The target is a bacterial protein annotated as containing a domain of the outer membrane assembly factor BamE. Its site combines a largely hydrophobic N-terminal helix with a neighbouring group of strands and loops, and the binder, an 89-residue minibinder, meets it with its second and third helices.

Target sequence: MRKIWCLFLALTLWGCVTYGRDFGTTPVKNIQPNVTTQKEIFGYFGEPVRKGLDSGNETWTYSYHTYQIGQLVDSKELYVVFNKDGTVRSYSFTSK

Starting binder: HLRERFRERLREMRRAIERAEGEERAMMRKTEMNHRMMLLIYEMIEEMIEEEPEEDRELLRAMRRLAEKYMRNAMEFMRLILRSAARNQ

Predicted starting complex, target first:
Amino acid sequence: MRKIWCLFLALTLWGCVTYGRDFGTTPVKNIQPNVTTQKEIFGYFGEPVRKGLDSGNETWTYSYHTYQIGQLVDSKELYVVFNKDGTVRSYSFTSK
Amino acid sequence: HLRERFRERLREMRRAIERAEGEERAMMRKTEMNHRMMLLIYEMIEEMIEEEPEEDRELLRAMRRLAEKYMRNAMEFMRLILRSAARNQ
Repeated sequence: MRKIWCLFLALTLWGCVTYGRDFGTTPVKNIQPNVTTQKEIFGYFGEPVRKGLDSGNETWTYSYHTYQIGQLVDSKELYVVFNKDGTVRSYSFTSK
Repeated sequence: HLRERFRERLREMRRAIERAEGEERAMMRKTEMNHRMMLLIYEMIEEMIEEEPEEDRELLRAMRRLAEKYMRNAMEFMRLILRSAARNQ
């Protein structure tokens, strides 16, 4: 009987789970390939959750994923590839 | 079926954690641990359905349905994380 209460309370804790770091998405429309700089990207979105290489070019990844009671998966990801000169080569933005 | 798929997703997370570094690794570990606990709670509910008096079983079955819903959402959540982690090497 009392174990059922504990399990019920435990289930409510999984009502909201997050991964990553929230970032504002309004500046995504301002990104211009071969114009926008790495410094500007940092100013727009802050520290990425991952830095890496894509065919020798530096990449920054911004990720934020969450779900809530009611099965919503809120998901946004910004992936930026930089040219050797520090401007944006390409970017990919996905949101759910 | 759902339990086994969920365990497989957790194994995928474990493997991705081994390849990850820094803050990303820490975030993935937190996620994997949270969802491992979710699986344990689900398993306890299933066990209690077999062990508890009839009067409690309808409540326990409702809790199982809710936990199954959470687990499906969690598998999609982990899939998105895994896809992101695999994107750039």

All structures and binding effects described here are computed, not measured. Each candidate is compared with the parent, the best design up to that point. Substitutions are always in the binder, and when they come in pairs, neither can be assigned the outcome alone.

The Lys69Gly/Asn73Tyr change is predicted to help, making this candidate the parent. On helix 3, position 69 gives up its contact with target Gly70. Where Asn73 only grazed the surface, tyrosine lies against target Tyr67, Gly70 and Gln71 and hydrogen-bonds to the Gly70 backbone. A broad ring with a polar tip plausibly suits this partly polar patch.

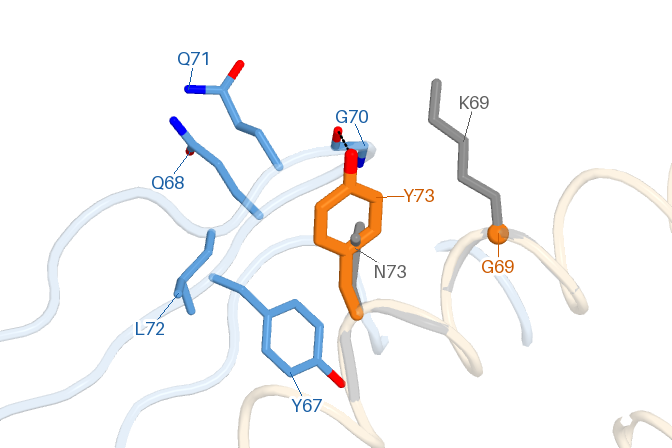
Asn73Tyr/Lys69Gly near target Tyr67, Gly70 and Gln71, with old side chains gray, new ones orange and target residues blue. Each close-up shows one of several predicted models, with close polar atoms joined by dashes; only those that persist from model to model count as bonds in the text.

For Glu24Leu/Phe77Glu, computed binding falls far below the parent's, and no reliable pose emerges. In the parent, Glu24 forms a salt bridge with target Arg50, while Phe77 covers target residues 17 to 19 and 65 to 67. Removing an ion pair and putting a charge on that largely aromatic surface could both be costly.

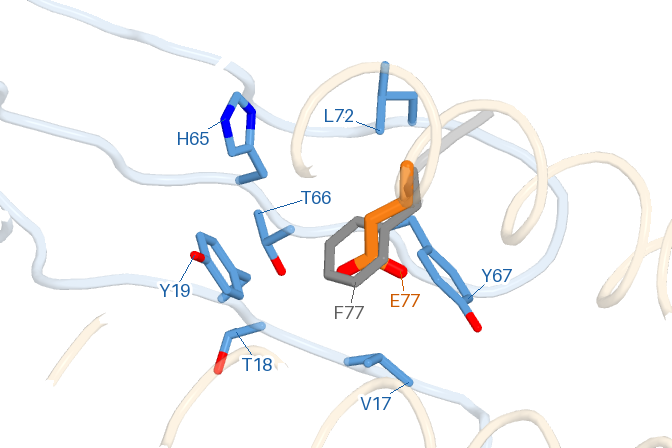
Phe77Glu laid onto the parent's pose, beside target Val17, Tyr19, His65 and Tyr67.

With Phe77Met/Leu80Ala, binding would probably improve, so both substitutions are kept. Methionine retains all of the phenylalanine's partners except target Thr66, suggesting that a flexible nonpolar chain can replace the ring. Position 80 is marginal to the interface before and after.

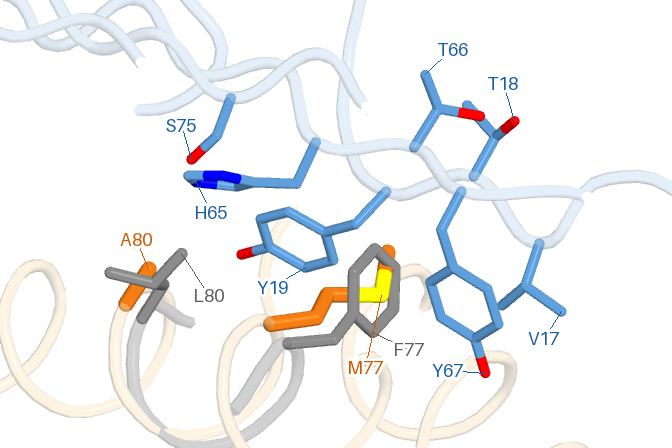
Phe77Met/Leu80Ala among target Val17, Thr18, Tyr19, His65 and Tyr67.

Tyr70Glu/Arg79Glu seems to do nothing to predicted binding, and the parent stays. Glu70 trades contact with target Leu11 for a hydrogen bond to the backbone of target Gly70, and position 79 no longer holds a positive charge near target Lys96. The gains and losses may cancel.

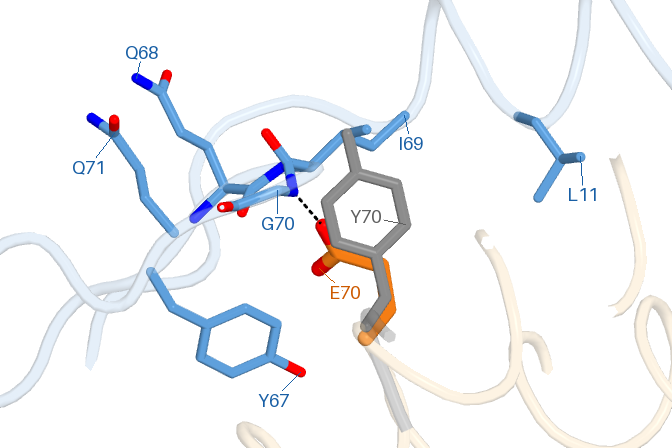
Tyr70Glu beside target Leu11, Ile69 and Gly70.

Modelled binding for Leu66Asn/Arg87Gln shows a loss. Leu66 rests on target Leu11 and Arg87 on target Tyr79, whereas their replacements only skim the target. Small amides probably offer too little nonpolar surface in these places.

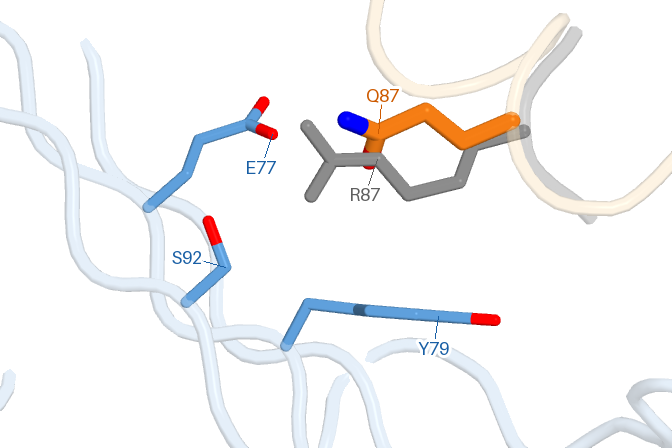
Arg87Gln near target Glu77 and Tyr79.

If Met28Asn/Leu60Gly were made, binding would probably be severely compromised, and the model finds no dependable pose. The pair removes hydrophobic contacts at opposite ends of the interface, Met28 with target Tyr19 and Leu60 with target Ile4. Glycine may also destabilize helix 3.

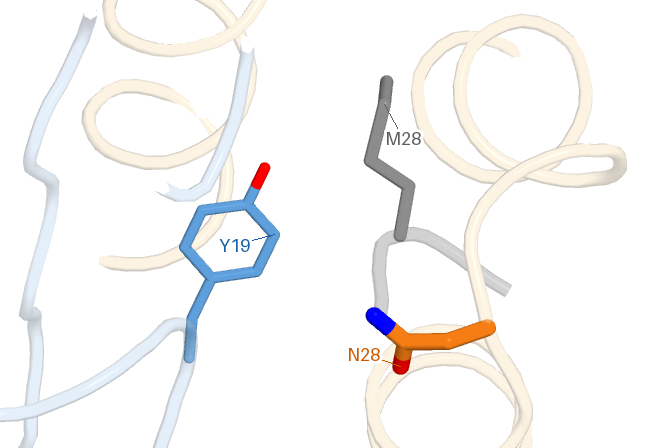
Met28Asn laid onto the parent's pose, beside target Tyr19.

Met48Leu/Ala74Val is predicted to hurt badly. Leu48 slips from the methionine's place against target Lys3, Ile4 and Leu7. Val74, though larger than alanine, loses touch with target Tyr67, and binder His35 loses its hydrogen bond to that tyrosine. A branched side chain may not fit at 74 without shifting the interface.

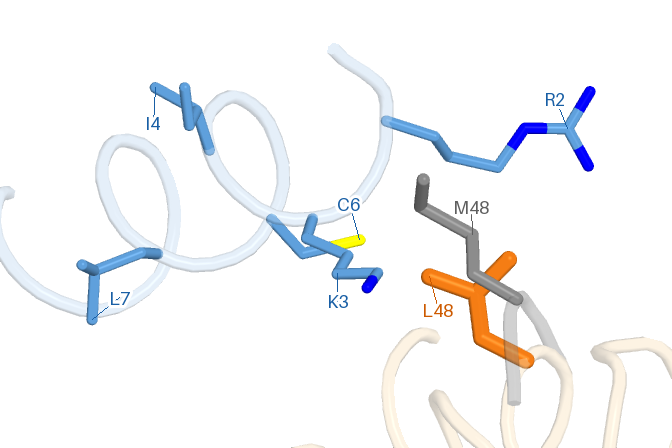
Met48Leu near target Lys3, Ile4 and Leu7.

For Tyr70Leu/Ala85Val, the computed result is a gain, and the candidate becomes the parent. Leu70 leaves target Leu11, keeps Ile69 and adds Gly15 and Tyr67. Val85 merely brushes target Arg50, but nearby binder Asn88 gains hydrogen bonds to Arg50 and the backbone of target Leu53, so the benefit could arise at either location.

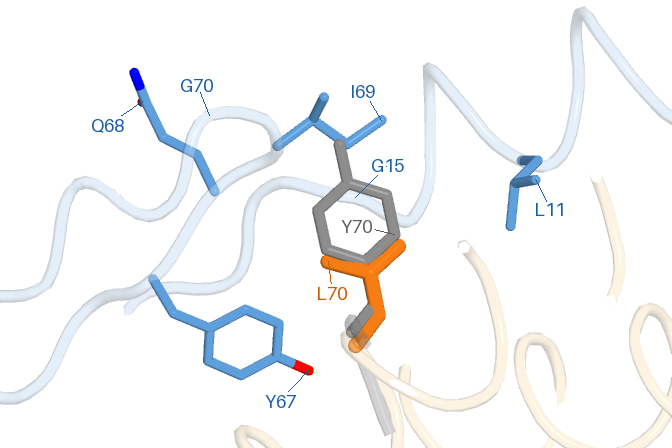
Tyr70Leu among target Leu11, Gly15, Tyr67 and Ile69.

Met48Arg/Ser84Asn would probably weaken binding. Arg48 loses target Ile4 and brings a like charge close to target Lys3. Asn84 preserves the serine's hydrogen bonds to target Arg50 but not the one to target Glu77, and binder Asn88 loses its bonds to target Arg50, Leu53 and Thr59. Both repulsion and a disturbed polar network are plausible causes.

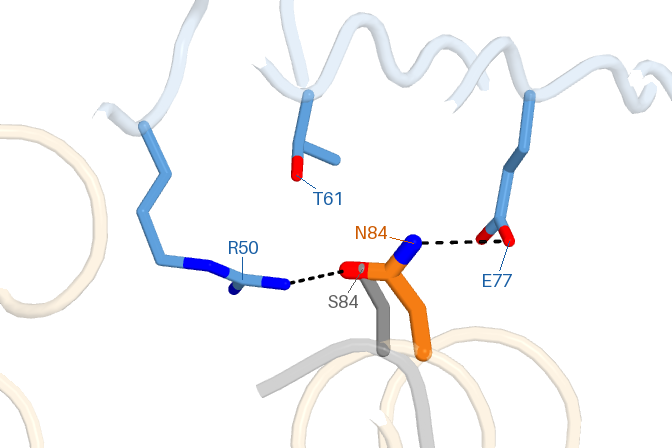
Ser84Asn near target Arg50, Thr61 and Glu77.

The Met44Leu/Ala74Ile change does heavy damage to predicted binding. Leucine still meets target Leu7, as Met44 does. Ile74, however, loses target Tyr67, and so do binder His35 and Met38. The resemblance to the Val74 candidate strengthens the inference that this position has little spare room.

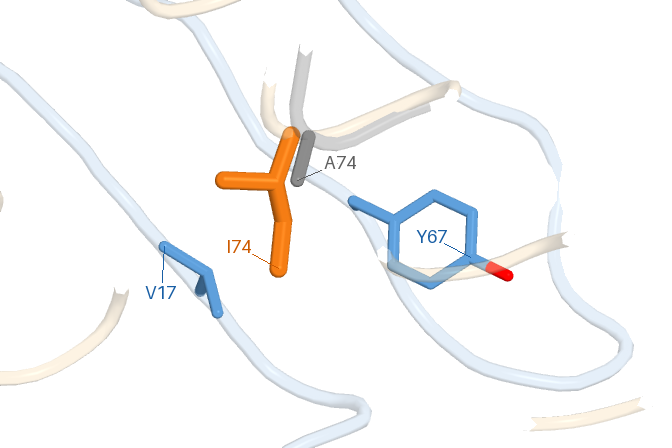
Ala74Ile near target Val17 and Tyr67.

Ser84Gln/Arg87Ala trails the parent in computed binding. Glutamine exchanges the serine's hydrogen bonds to target Arg50 and Glu77 for one to target Ser63, while alanine cannot reach target Tyr79. Binder Asn88 again loses its hydrogen bonds, which suggests that they are sensitive to changes nearby.

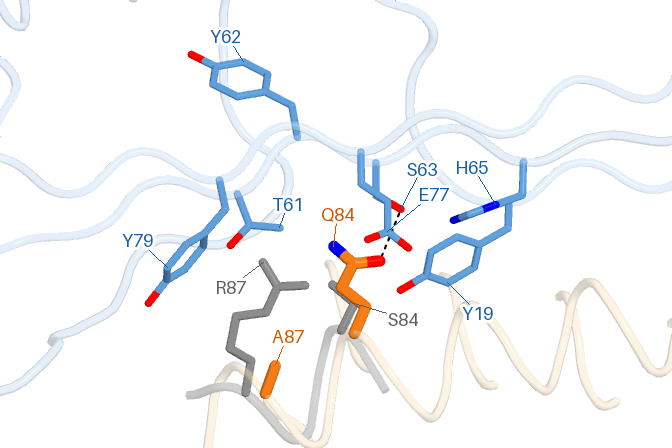
Ser84Gln/Arg87Ala near target Ser63, Glu77 and Tyr79.

Leu70Thr/Ser84Glu would probably strengthen binding, and both substitutions pass into the parent. Threonine keeps target Tyr67 and Ile69 and adds a hydrogen bond to the backbone of target Gly70. Glu84 gives up the serine's bonds but accepts new ones from target Ser63 and His65, and binder Val85 now makes a backbone hydrogen bond with target Arg50. These gains apparently outweigh the like charge of nearby target Glu77.

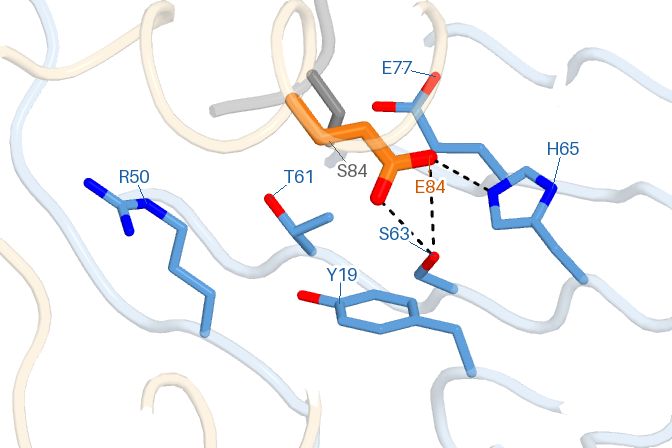
Ser84Glu among target Arg50, Ser63, His65 and Glu77.

Tyr73Met/Ile81Leu is expected to hurt. Leucine keeps the isoleucine's contact with target Tyr19, but Met73 touches only target Tyr67 and Gln71, whereas the ring also spans Gly70 and Leu72. Binder His35 and Met38 stop packing against Tyr67 too, so the ring may help organize this cluster.

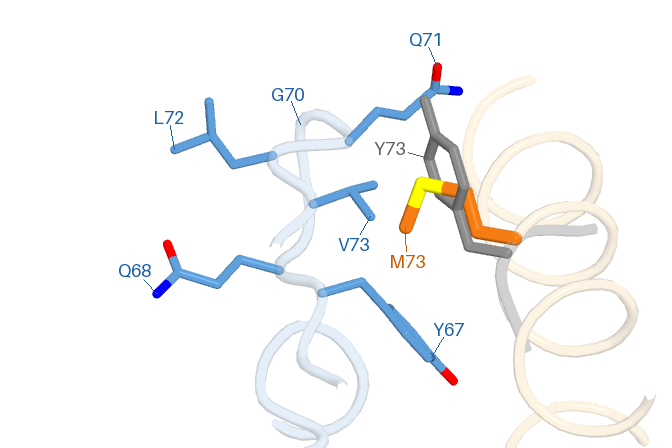
Tyr73Met beside target Tyr67, Gly70, Gln71 and Leu72.

For Glu23Met/Glu76Tyr, the computed result is parity, and the parent is retained. Salt bridges to target Arg21 and Lys96 both disappear, although Tyr76 leans against the lysine. These ion pairs with target loops may contribute little, as is common where water competes for the charges.

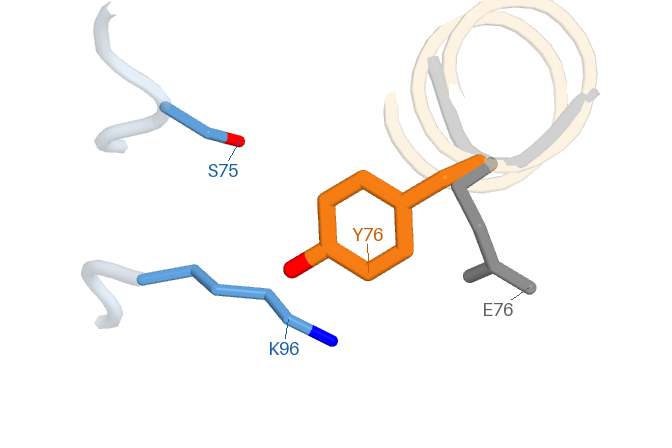
Glu76Tyr near target Ser75 and Lys96.

With Met48Leu/Ala74Thr, binding would probably be compromised. Leu48 keeps target Lys3 but loses Ile4. Thr74 still touches target Tyr67, yet binder Met38 and Tyr73 no longer do. Crowding at 74 again fits the result, though the leucine may share the cost.

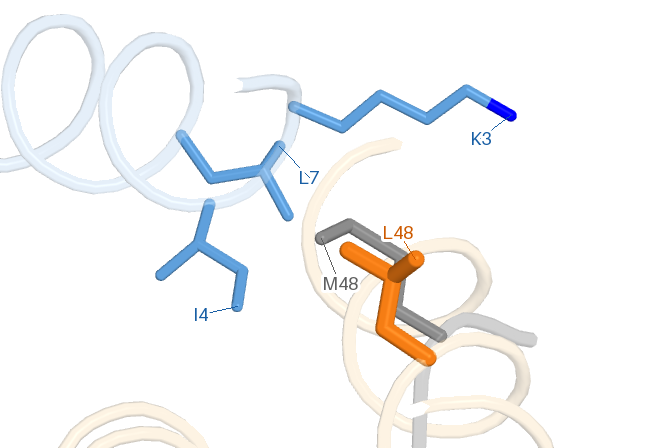
Met48Leu beside target Lys3, Ile4 and Leu7.

The Glu84Ala/Asn88His change seems to hurt predicted binding. Alanine cannot hydrogen-bond to target Ser63 and His65, and histidine reproduces none of the asparagine's bonds to target Thr59, Tyr79 and the Leu53 backbone. Relieving the repulsion with target Glu77 apparently does not compensate.

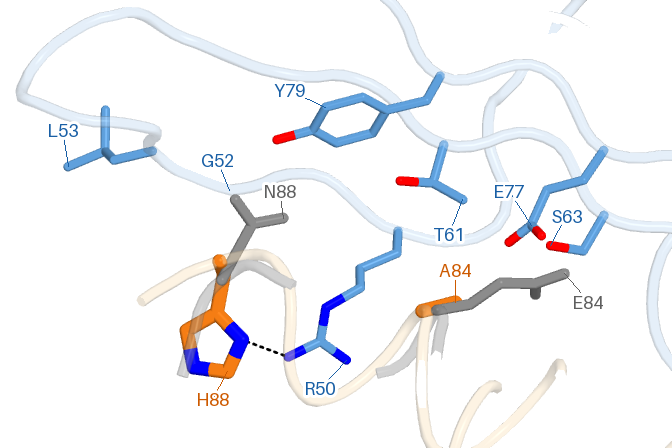
Asn88His/Glu84Ala near target Leu53, Ser63, Glu77 and Tyr79.

Modelled binding for Glu52Leu/Glu76Asp is level with the parent's, so neither substitution is kept. In a binder loop, Glu52 scarcely meets target Met1, while leucine reaches target Ile4. The shorter Asp76 loses the salt bridge to target Lys96. These peripheral changes may be minor or may offset each other.

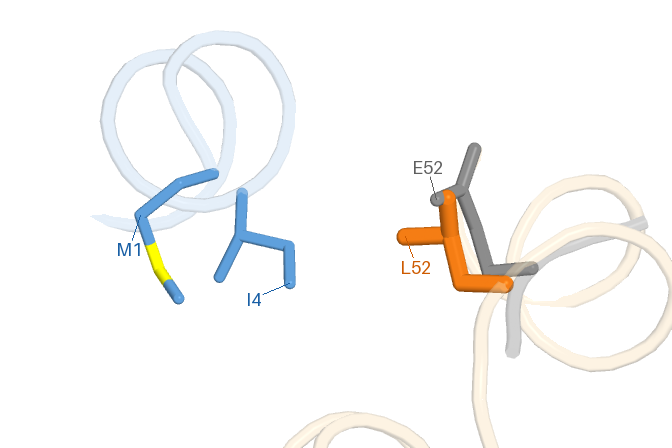
Glu52Leu near target Met1 and Ile4.

The best design is therefore the Leu70Thr/Ser84Glu candidate, which differs from the start by Lys69Gly/Tyr70Thr/Asn73Tyr/Phe77Met/Leu80Ala/Ser84Glu/Ala85Val. It is predicted to bind far better than the starting design, with a confidently modelled interface.

Final binder: HLRERFRERLREMRRAIERAEGEERAMMRKTEMNHRMMLLIYEMIEEMIEEEPEEDRELLRAMRRLAEGTMRYAMEMMRAILREVARNQ

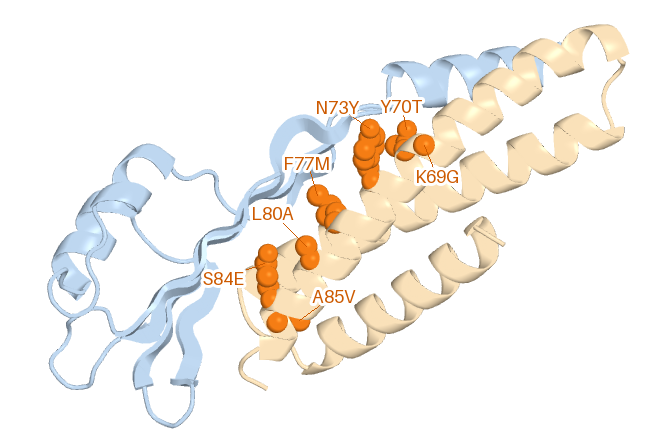
The final complex, with the target pale blue, the binder pale orange and side chains that differ from the start as orange spheres.

Bearing in mind that every substitution is tested with a partner, the predictions favor three features. The first is nonpolar cover for the target's N-terminal helix and Trp14, supplied by binder positions 37, 38, 41, 44, 45, 48, 59, 60 and 63, with methionine preferred at 48. The second is a close fit around target Tyr67 and Tyr19, using histidine at binder position 35, threonine at 70, tyrosine at 73, a small alanine at 74 and hydrophobic residues at 28, 77 and 81. The third is a polar network on the target's strands, made by binder Glu24, Glu84, Arg87 and Asn88.

The binder's salt bridges at 23 and 76 appear dispensable. The predictions argue against branched side chains at 74, a positive charge at 48, a negative charge at 77, stripping hydrophobic side chains from 28, 60 or 66, and changes that cost Asn88 its hydrogen bonds.